Interviewer: A glutamate on one strand of the bacterial FHA protein faces an antibody Fv, hydrogen-bonded to one of its histidines. The chains, HC (heavy) and LC (light), are each numbered sequentially.

Target: MVLSKVVTTIGKPGVAVASITKRHQGHVLAHVEGPDRPLLNGTPMGESPVPLKHGDRITLAGTEMQFEQG

Starting Fv: VH: QVQLVQSGAEVKKPGASVKVSCKASGYTFDEMVLHWVRQAPGQGLEYMGWIIVITGKTNYAQKFQGRVTMTRDTSISTVYMEVRRLRSDDTAVYYCATFKGERHVWGQGTLVTVSS VL: DIVMTQSPSSLSASVGDRVTITCRASQNVGNYLHWYQHEPGKAPKLLIYAAKRLKGGVTSRFSGSGSGTDFTLTISTLQPEDFATYYCLQTYDDTKTFGGGTKVDIK

This is the structural model for those sequences.
Amino acid sequence: MVLSKVVTTIGKPGVAVASITKRHQGHVLAHVEGPDRPLLNGTPMGESPVPLKHGDRITLAGTEMQFEQG
Amino acid sequence: QVQLVQSGAEVKKPGASVKVSCKASGYTFDEMVLHWVRQAPGQGLEYMGWIIVITGKTNYAQKFQGRVTMTRDTSISTVYMEVRRLRSDDTAVYYCATFKGERHVWGQGTLVTVSS
Amino acid sequence: DIVMTQSPSSLSASVGDRVTITCRASQNVGNYLHWYQHEPGKAPKLLIYAAKRLKGGVTSRFSGSGSGTDFTLTISTLQPEDFATYYCLQTYDDTKTFGGGTKVDIK
């Protein structure tokens, strides 16, 4: 997935959603919707947004994606 | 931590429109999907639709398609839900809510009465 | 829309009774099924989310079971504060749907 926008949503809208927001110091993952928190490298993320690093793997509602800084 | 505060009760005539606001506080507004639900007197809970705040994308239940519009104003952390061409059977308490994780937060409800 | 058939629509029970309420979905909703308690004049209160997960702060007298299409809410020992209306909600589909509700009245 290539992130060109300031904010990108991932998942199924209104069902299971996370956002990735571009900030000055990198990208931040947030849980937006759904009963399950996104997994970051296999571990459920906390309630607060978390910074992403190149190569991080994000799982939302059973779909795995990889974050890459271009 | 998230709190949803809705606008006050409204009395409208058939054929008019109503616009209910839902102001979020206590957390990042951009990270929200807001759902709207209503309950008519003596009836169960009826789902109306959702808005993804960050994109403005909406989805409306079929019953409300063409009559309901949801919008947001991120500068004041507020979502609006408008029902047009009101009928007497639109009399209900209208709620905004979130369904994130175990954090299902509901506004206090807004009574809309539609009468001649 | 996914139809949620909730039963019974009402029941009478005494304090101390075990109460079970069921919801059947018209299609598989996985575990995207939630249970609410609702009192007139108040906002609905979440009890169980994702079919079986007890919301923090909710008494363990409430439990949820099932997956897919058949779901049950159980109140193990009914208390005076549990006389309310209960709803299931599916969030699997773009359009969410509630069950018709189950009113639990004092016998």

What kind of evidence do we have?

Designer: Every structure and binding outcome here is computed, with nothing measured.

Interviewer: What happens when LC tyrosine 32, in CDR-L1, goes to glycine?

Designer: Predicted affinity decreases. The ring lies against target Val15 and Pro35, and glycine has no side chain to cover these nonpolar residues. That probably matters, though the variant has no reliable pose.

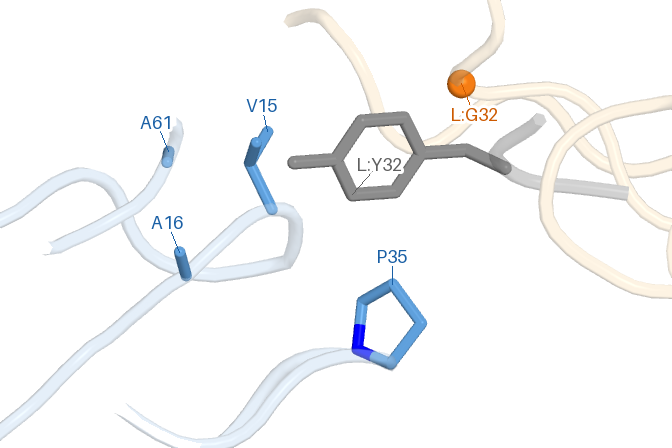
LC tyrosine 32 to glycine near target Val15 and Pro35, with the old side chain gray, the new orange and the target blue. Dashes in these pictures mark polar contacts in a single prediction; the text follows the consensus of the predictions, so the two can differ.

Interviewer: And HC lysine 100 to tyrosine, LC tyrosine 92 to arginine and LC aspartate 94 to glycine, all in the CDR3 loops?

Designer: This step greatly underperforms in silico. HC Lys100 hydrogen-bonds to the target His31 backbone and rests on His31 and Val32, while both LC positions graze target Lys12. A rigid ring may fit poorly, or arginine may repel Lys12, but the new pose is uncertain.

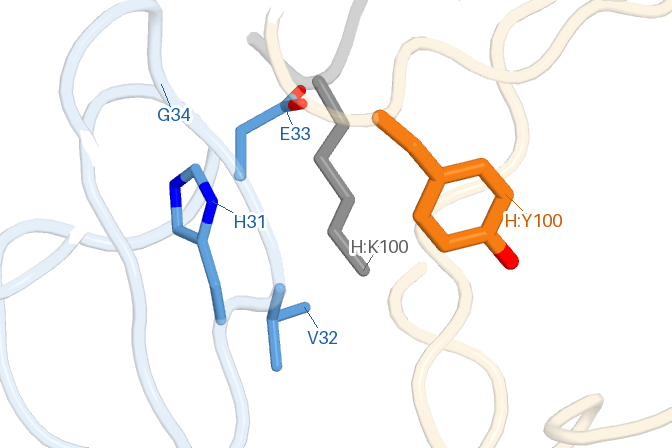
HC lysine 100 to tyrosine, overlaid on the earlier pose, beside target His31 to Gly34.

Interviewer: What about HC lysine 57 to glutamate, HC phenylalanine 99 to tryptophan and LC glycine 30 to glutamate?

Designer: Predicted affinity is essentially unchanged, so the starting design remains the current lead. HC 57 still meets target Pro13, HC 99 still only brushes target Glu33 and Gly34, and LC 30 makes no lasting contact.

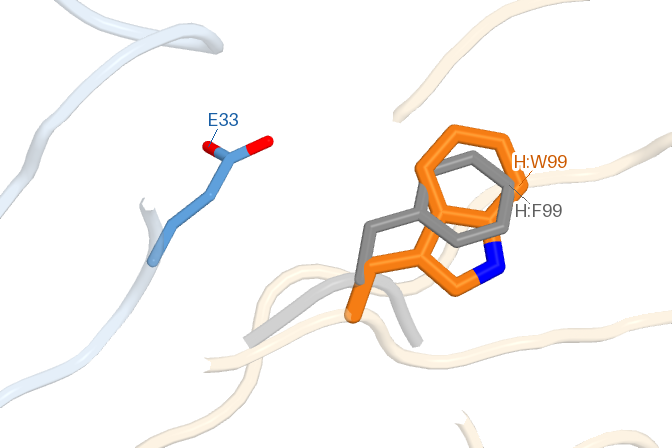
HC phenylalanine 99 to tryptophan beside target Glu33.

Interviewer: How does HC glutamate 31 to tyrosine fare, in CDR-H1?

Designer: It strongly outperforms in silico and becomes the current lead. Glutamate rests only on target Ala30; tyrosine also reaches Pro49 and hydrogen-bonds to Arg23, so it seems to suit a nonpolar patch with a polar edge. Elsewhere, HC Lys100 gains target Glu33, LC Tyr49 gains target Pro35, and LC Thr91 replaces LC Lys96 in bonding to the target Gly14 backbone.

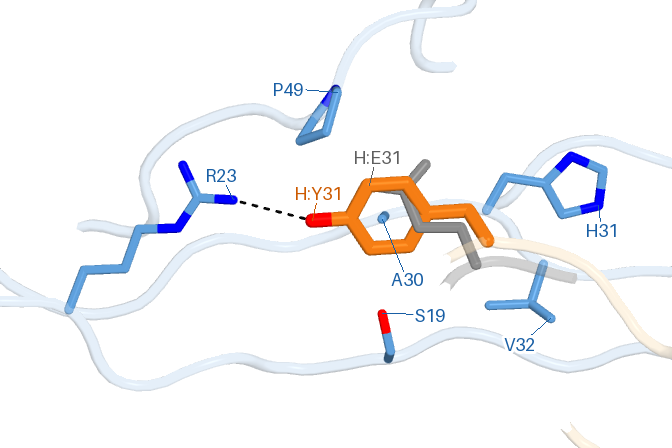
HC glutamate 31 to tyrosine among target Arg23, Ala30 and Pro49.

Interviewer: What of HC isoleucine 54 to histidine, in CDR-H2, with LC tyrosine 49 to arginine, in the framework?

Designer: The pair is predicted to weaken binding sharply. The isoleucine sits on target Val7 and Ser19, the tyrosine on target Pro35. More polar replacements may suit these surfaces poorly, but no dependable pose confirms it.

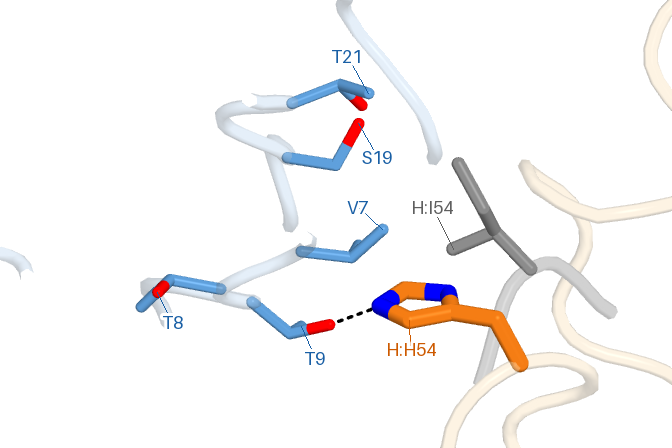
HC isoleucine 54 to histidine near target Val7 and Ser19.

Interviewer: Suppose HC isoleucine 54, HC phenylalanine 99 and LC tyrosine 32 each go to leucine?

Designer: Predicted affinity decreases steeply. HC Leu54 keeps target Val7 but trades Ser19 for Thr9, and the other two keep their partners. The contacts hardly explain the drop; side-chain shape may matter.

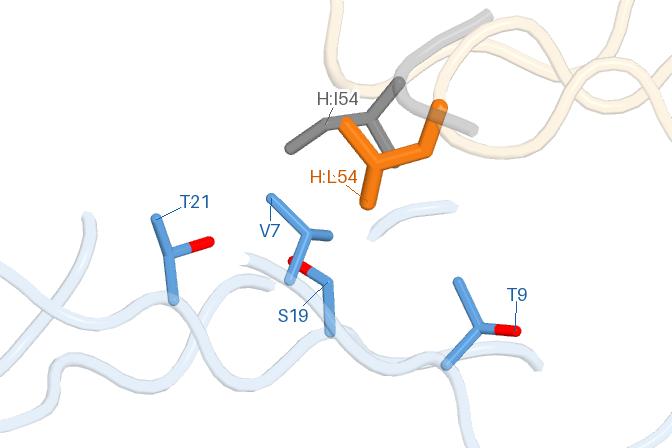
HC isoleucine 54 to leucine near target Val7, Thr9 and Ser19.

Interviewer: And HC tyrosine 31 to arginine, HC isoleucine 52 to glycine and HC lysine 100 to glycine?

Designer: That underperforms heavily in silico, with no trustworthy pose. The glycines remove side chains that touch target Pro13 and His31 to Glu33, and arginine would bring a like charge toward target Arg23. Any could contribute.

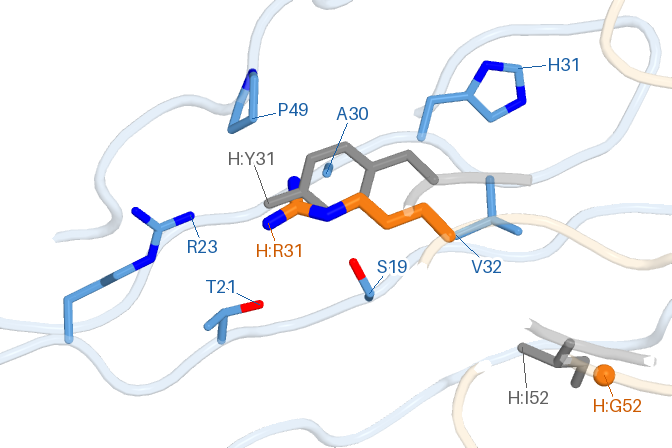
HC tyrosine 31 to arginine and HC isoleucine 52 to glycine, with target Arg23, Ala30 and Pro49.

Interviewer: What does LC arginine 53 to histidine do, in CDR-L2?

Designer: This one mutation is predicted to weaken binding greatly. Arginine forms a salt bridge with target Asp36, whereas the shorter, mostly neutral histidine holds no contact. LC Tyr49 also loses target Pro35, suggesting that the bridge steadies this edge.

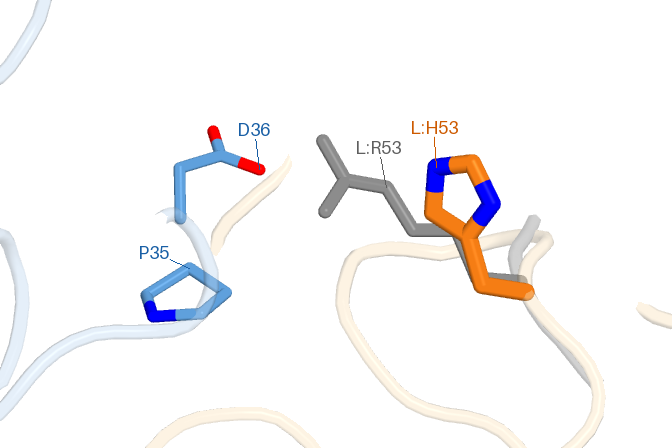
LC arginine 53 to histidine beside target Pro35 and Asp36.

Interviewer: And HC tyrosine 31 to phenylalanine?

Designer: It underperforms the current lead in silico. The ring still covers target Ala30 and Pro49, but the hydrogen bond to Arg23 disappears. Since only the hydroxyl differs, that bond probably helps.

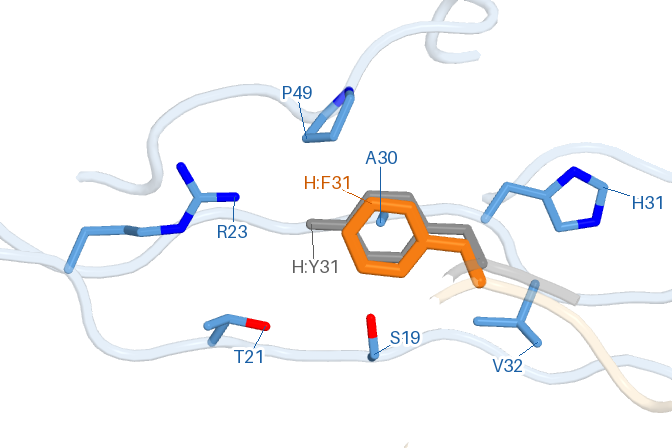
HC tyrosine 31 to phenylalanine among target Arg23, Ala30 and Pro49.

Interviewer: How about HC valine 33 to arginine, LC threonine 91 to asparagine and LC aspartate 94 to glutamine?

Designer: There is a large decrease in predicted affinity. HC Arg33 forms a salt bridge with target Glu33, and LC Asn91 leaves target Gly14 to bond with Glu33 too. LC Gln94 has no steady partner. Despite further new contacts, HC Trp50 and Ile52 both lose target Pro13, so crowding around the glutamate may displace useful packing.

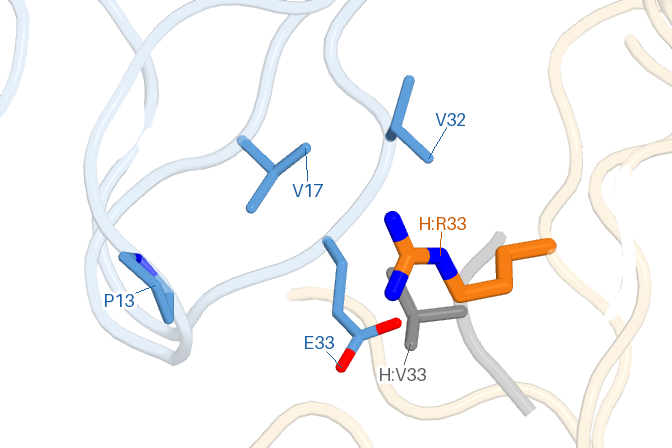
HC valine 33 to arginine near target Pro13 and Glu33.

Interviewer: What comes of HC methionine 32 to tyrosine with LC glycine 30 to lysine, both in CDR1 loops?

Designer: Predicted affinity increases, and the current lead takes both mutations. HC 32 only skims target Val32 before and after, and LC 30 has no stable contact, so the contacts leave this gain unexplained.

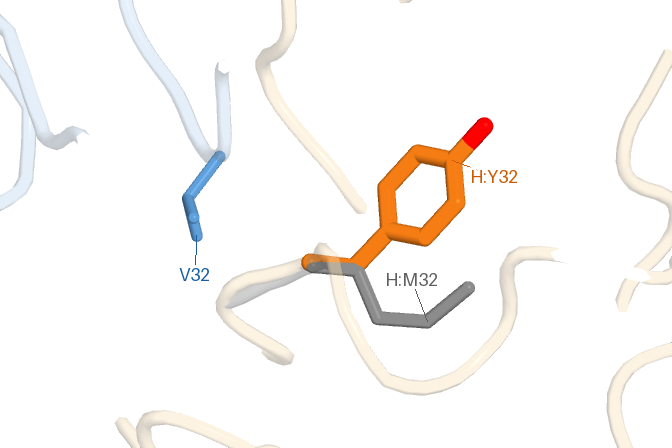
HC methionine 32 to tyrosine beside target Val32.

Interviewer: And HC tyrosine 31 to phenylalanine, HC arginine 103 to serine and LC tyrosine 32 to leucine?

Designer: Together they are predicted to weaken binding severely. The bond to target Arg23 goes, as does the HC Arg103 salt bridge with target Glu47, while leucine keeps target Val15 and Pro35. Only the phenylalanine has a cost shown on its own.

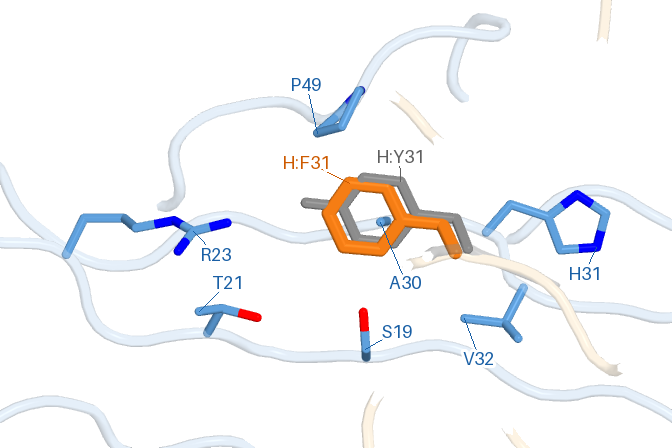
HC tyrosine 31 to phenylalanine near target Arg23, Ala30 and Pro49.

Interviewer: What about LC tyrosine 32 to histidine with LC tyrosine 49 to glutamate?

Designer: In silico, the step underperforms by a wide margin. Histidine keeps target Pro35 but loses Val15, and glutamate lets go of Pro35. HC contacts with target Pro13 and Glu33 also slip. This nonpolar surface appears to prefer the larger rings.

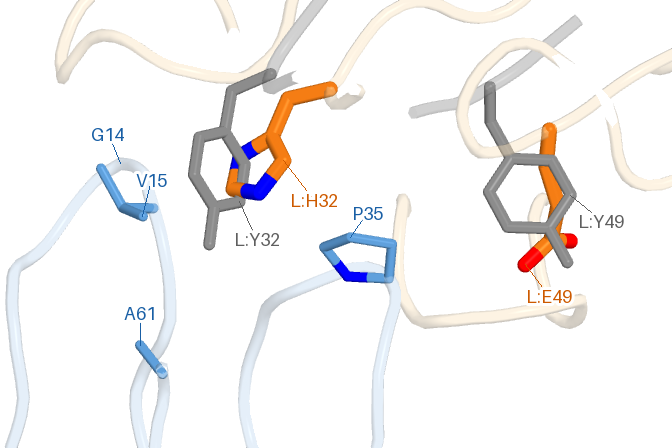
LC tyrosine 32 to histidine and LC tyrosine 49 to glutamate around target Val15 and Pro35.

Interviewer: And in the CDR3 loops, HC arginine 103 to asparagine, LC tyrosine 92 to glutamate and LC aspartate 93 to glycine?

Designer: These are predicted to strengthen binding, and all join the current lead. LC Glu92 retains a backbone hydrogen bond to target Lys12 and adds a salt bridge. LC Asp94 now pairs with that lysine too, while LC Gly93 just grazes it. The bridge from HC 103 to target Glu47 is lost. The new charge pairs may outweigh that, though no mutation is isolated.

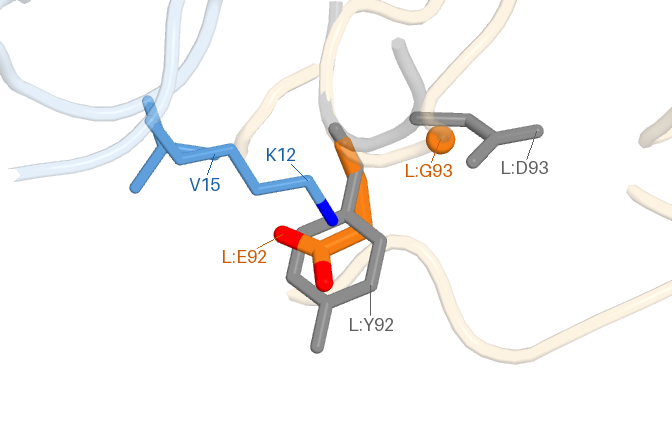
LC tyrosine 92 to glutamate and LC aspartate 93 to glycine near target Lys12 and Val15.

Interviewer: What does HC tryptophan 50 to tyrosine do, in CDR-H2?

Designer: Predicted affinity holds about level, and tryptophan stays. Both rings lie on target Pro13, so either aromatic face seems sufficient.

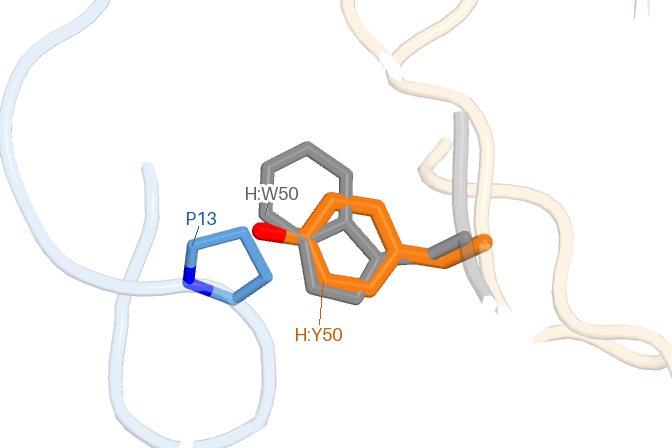
HC tryptophan 50 to tyrosine against target Pro13.

Interviewer: And HC glycine 101 to lysine, LC tyrosine 49 to proline and LC glutamate 92 to isoleucine?

Designer: The combination underperforms in silico. HC Lys101 keeps the backbone bond to target Gly34 and gains a bridge to Glu47, but approaches the positive Arg37. LC Pro49 loses target Pro35, and LC Ile92 exchanges the salt bridge with target Lys12 for contact with Val15. The losses and repulsion plausibly outweigh the gains.

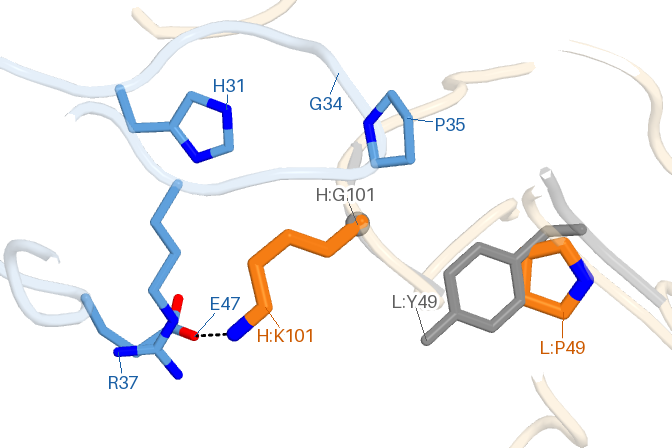
HC glycine 101 to lysine and LC tyrosine 49 to proline near target Pro35, Arg37 and Glu47.

Interviewer: Which design is best overall?

Designer: The one carrying HC Tyr31, Tyr32 and Asn103 with LC Lys30, Glu92 and Gly93. It far outperforms the start in silico, with a confidently modelled interface.

Its sequence: VH: QVQLVQSGAEVKKPGASVKVSCKASGYTFDYYVLHWVRQAPGQGLEYMGWIIVITGKTNYAQKFQGRVTMTRDTSISTVYMEVRRLRSDDTAVYYCATFKGENHVWGQGTLVTVSS VL: DIVMTQSPSSLSASVGDRVTITCRASQNVKNYLHWYQHEPGKAPKLLIYAAKRLKGGVTSRFSGSGSGTDFTLTISTLQPEDFATYYCLQTEGDTKTFGGGTKVDIK

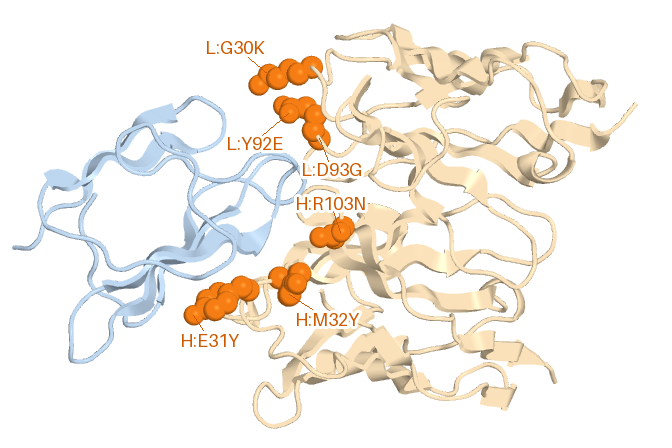
The final complex, target pale blue and binder pale orange, with side chains that differ from the start as orange spheres.

Interviewer: So what does this target want?

Designer: The predictions favor tyrosine at HC 31, with its ring on target Ala30 and Pro49 and its hydroxyl at Arg23. They favor arginine at LC 53 for target Asp36 and, less certainly, acids at LC 92 and 94 for target Lys12. Aromatic rings suit HC 50, over target Pro13, and LC 32 and 49, around target Val15 and Pro35.

The best design also keeps HC Ile52 and Ile54 on target Pro13 and Val7, and HC Val33, His35, Lys100 and Gly101 along target His31 to Gly34. The predictions argue against stripping those side chains, shrinking the LC tyrosines, or adding charge pairs at the expense of existing packing.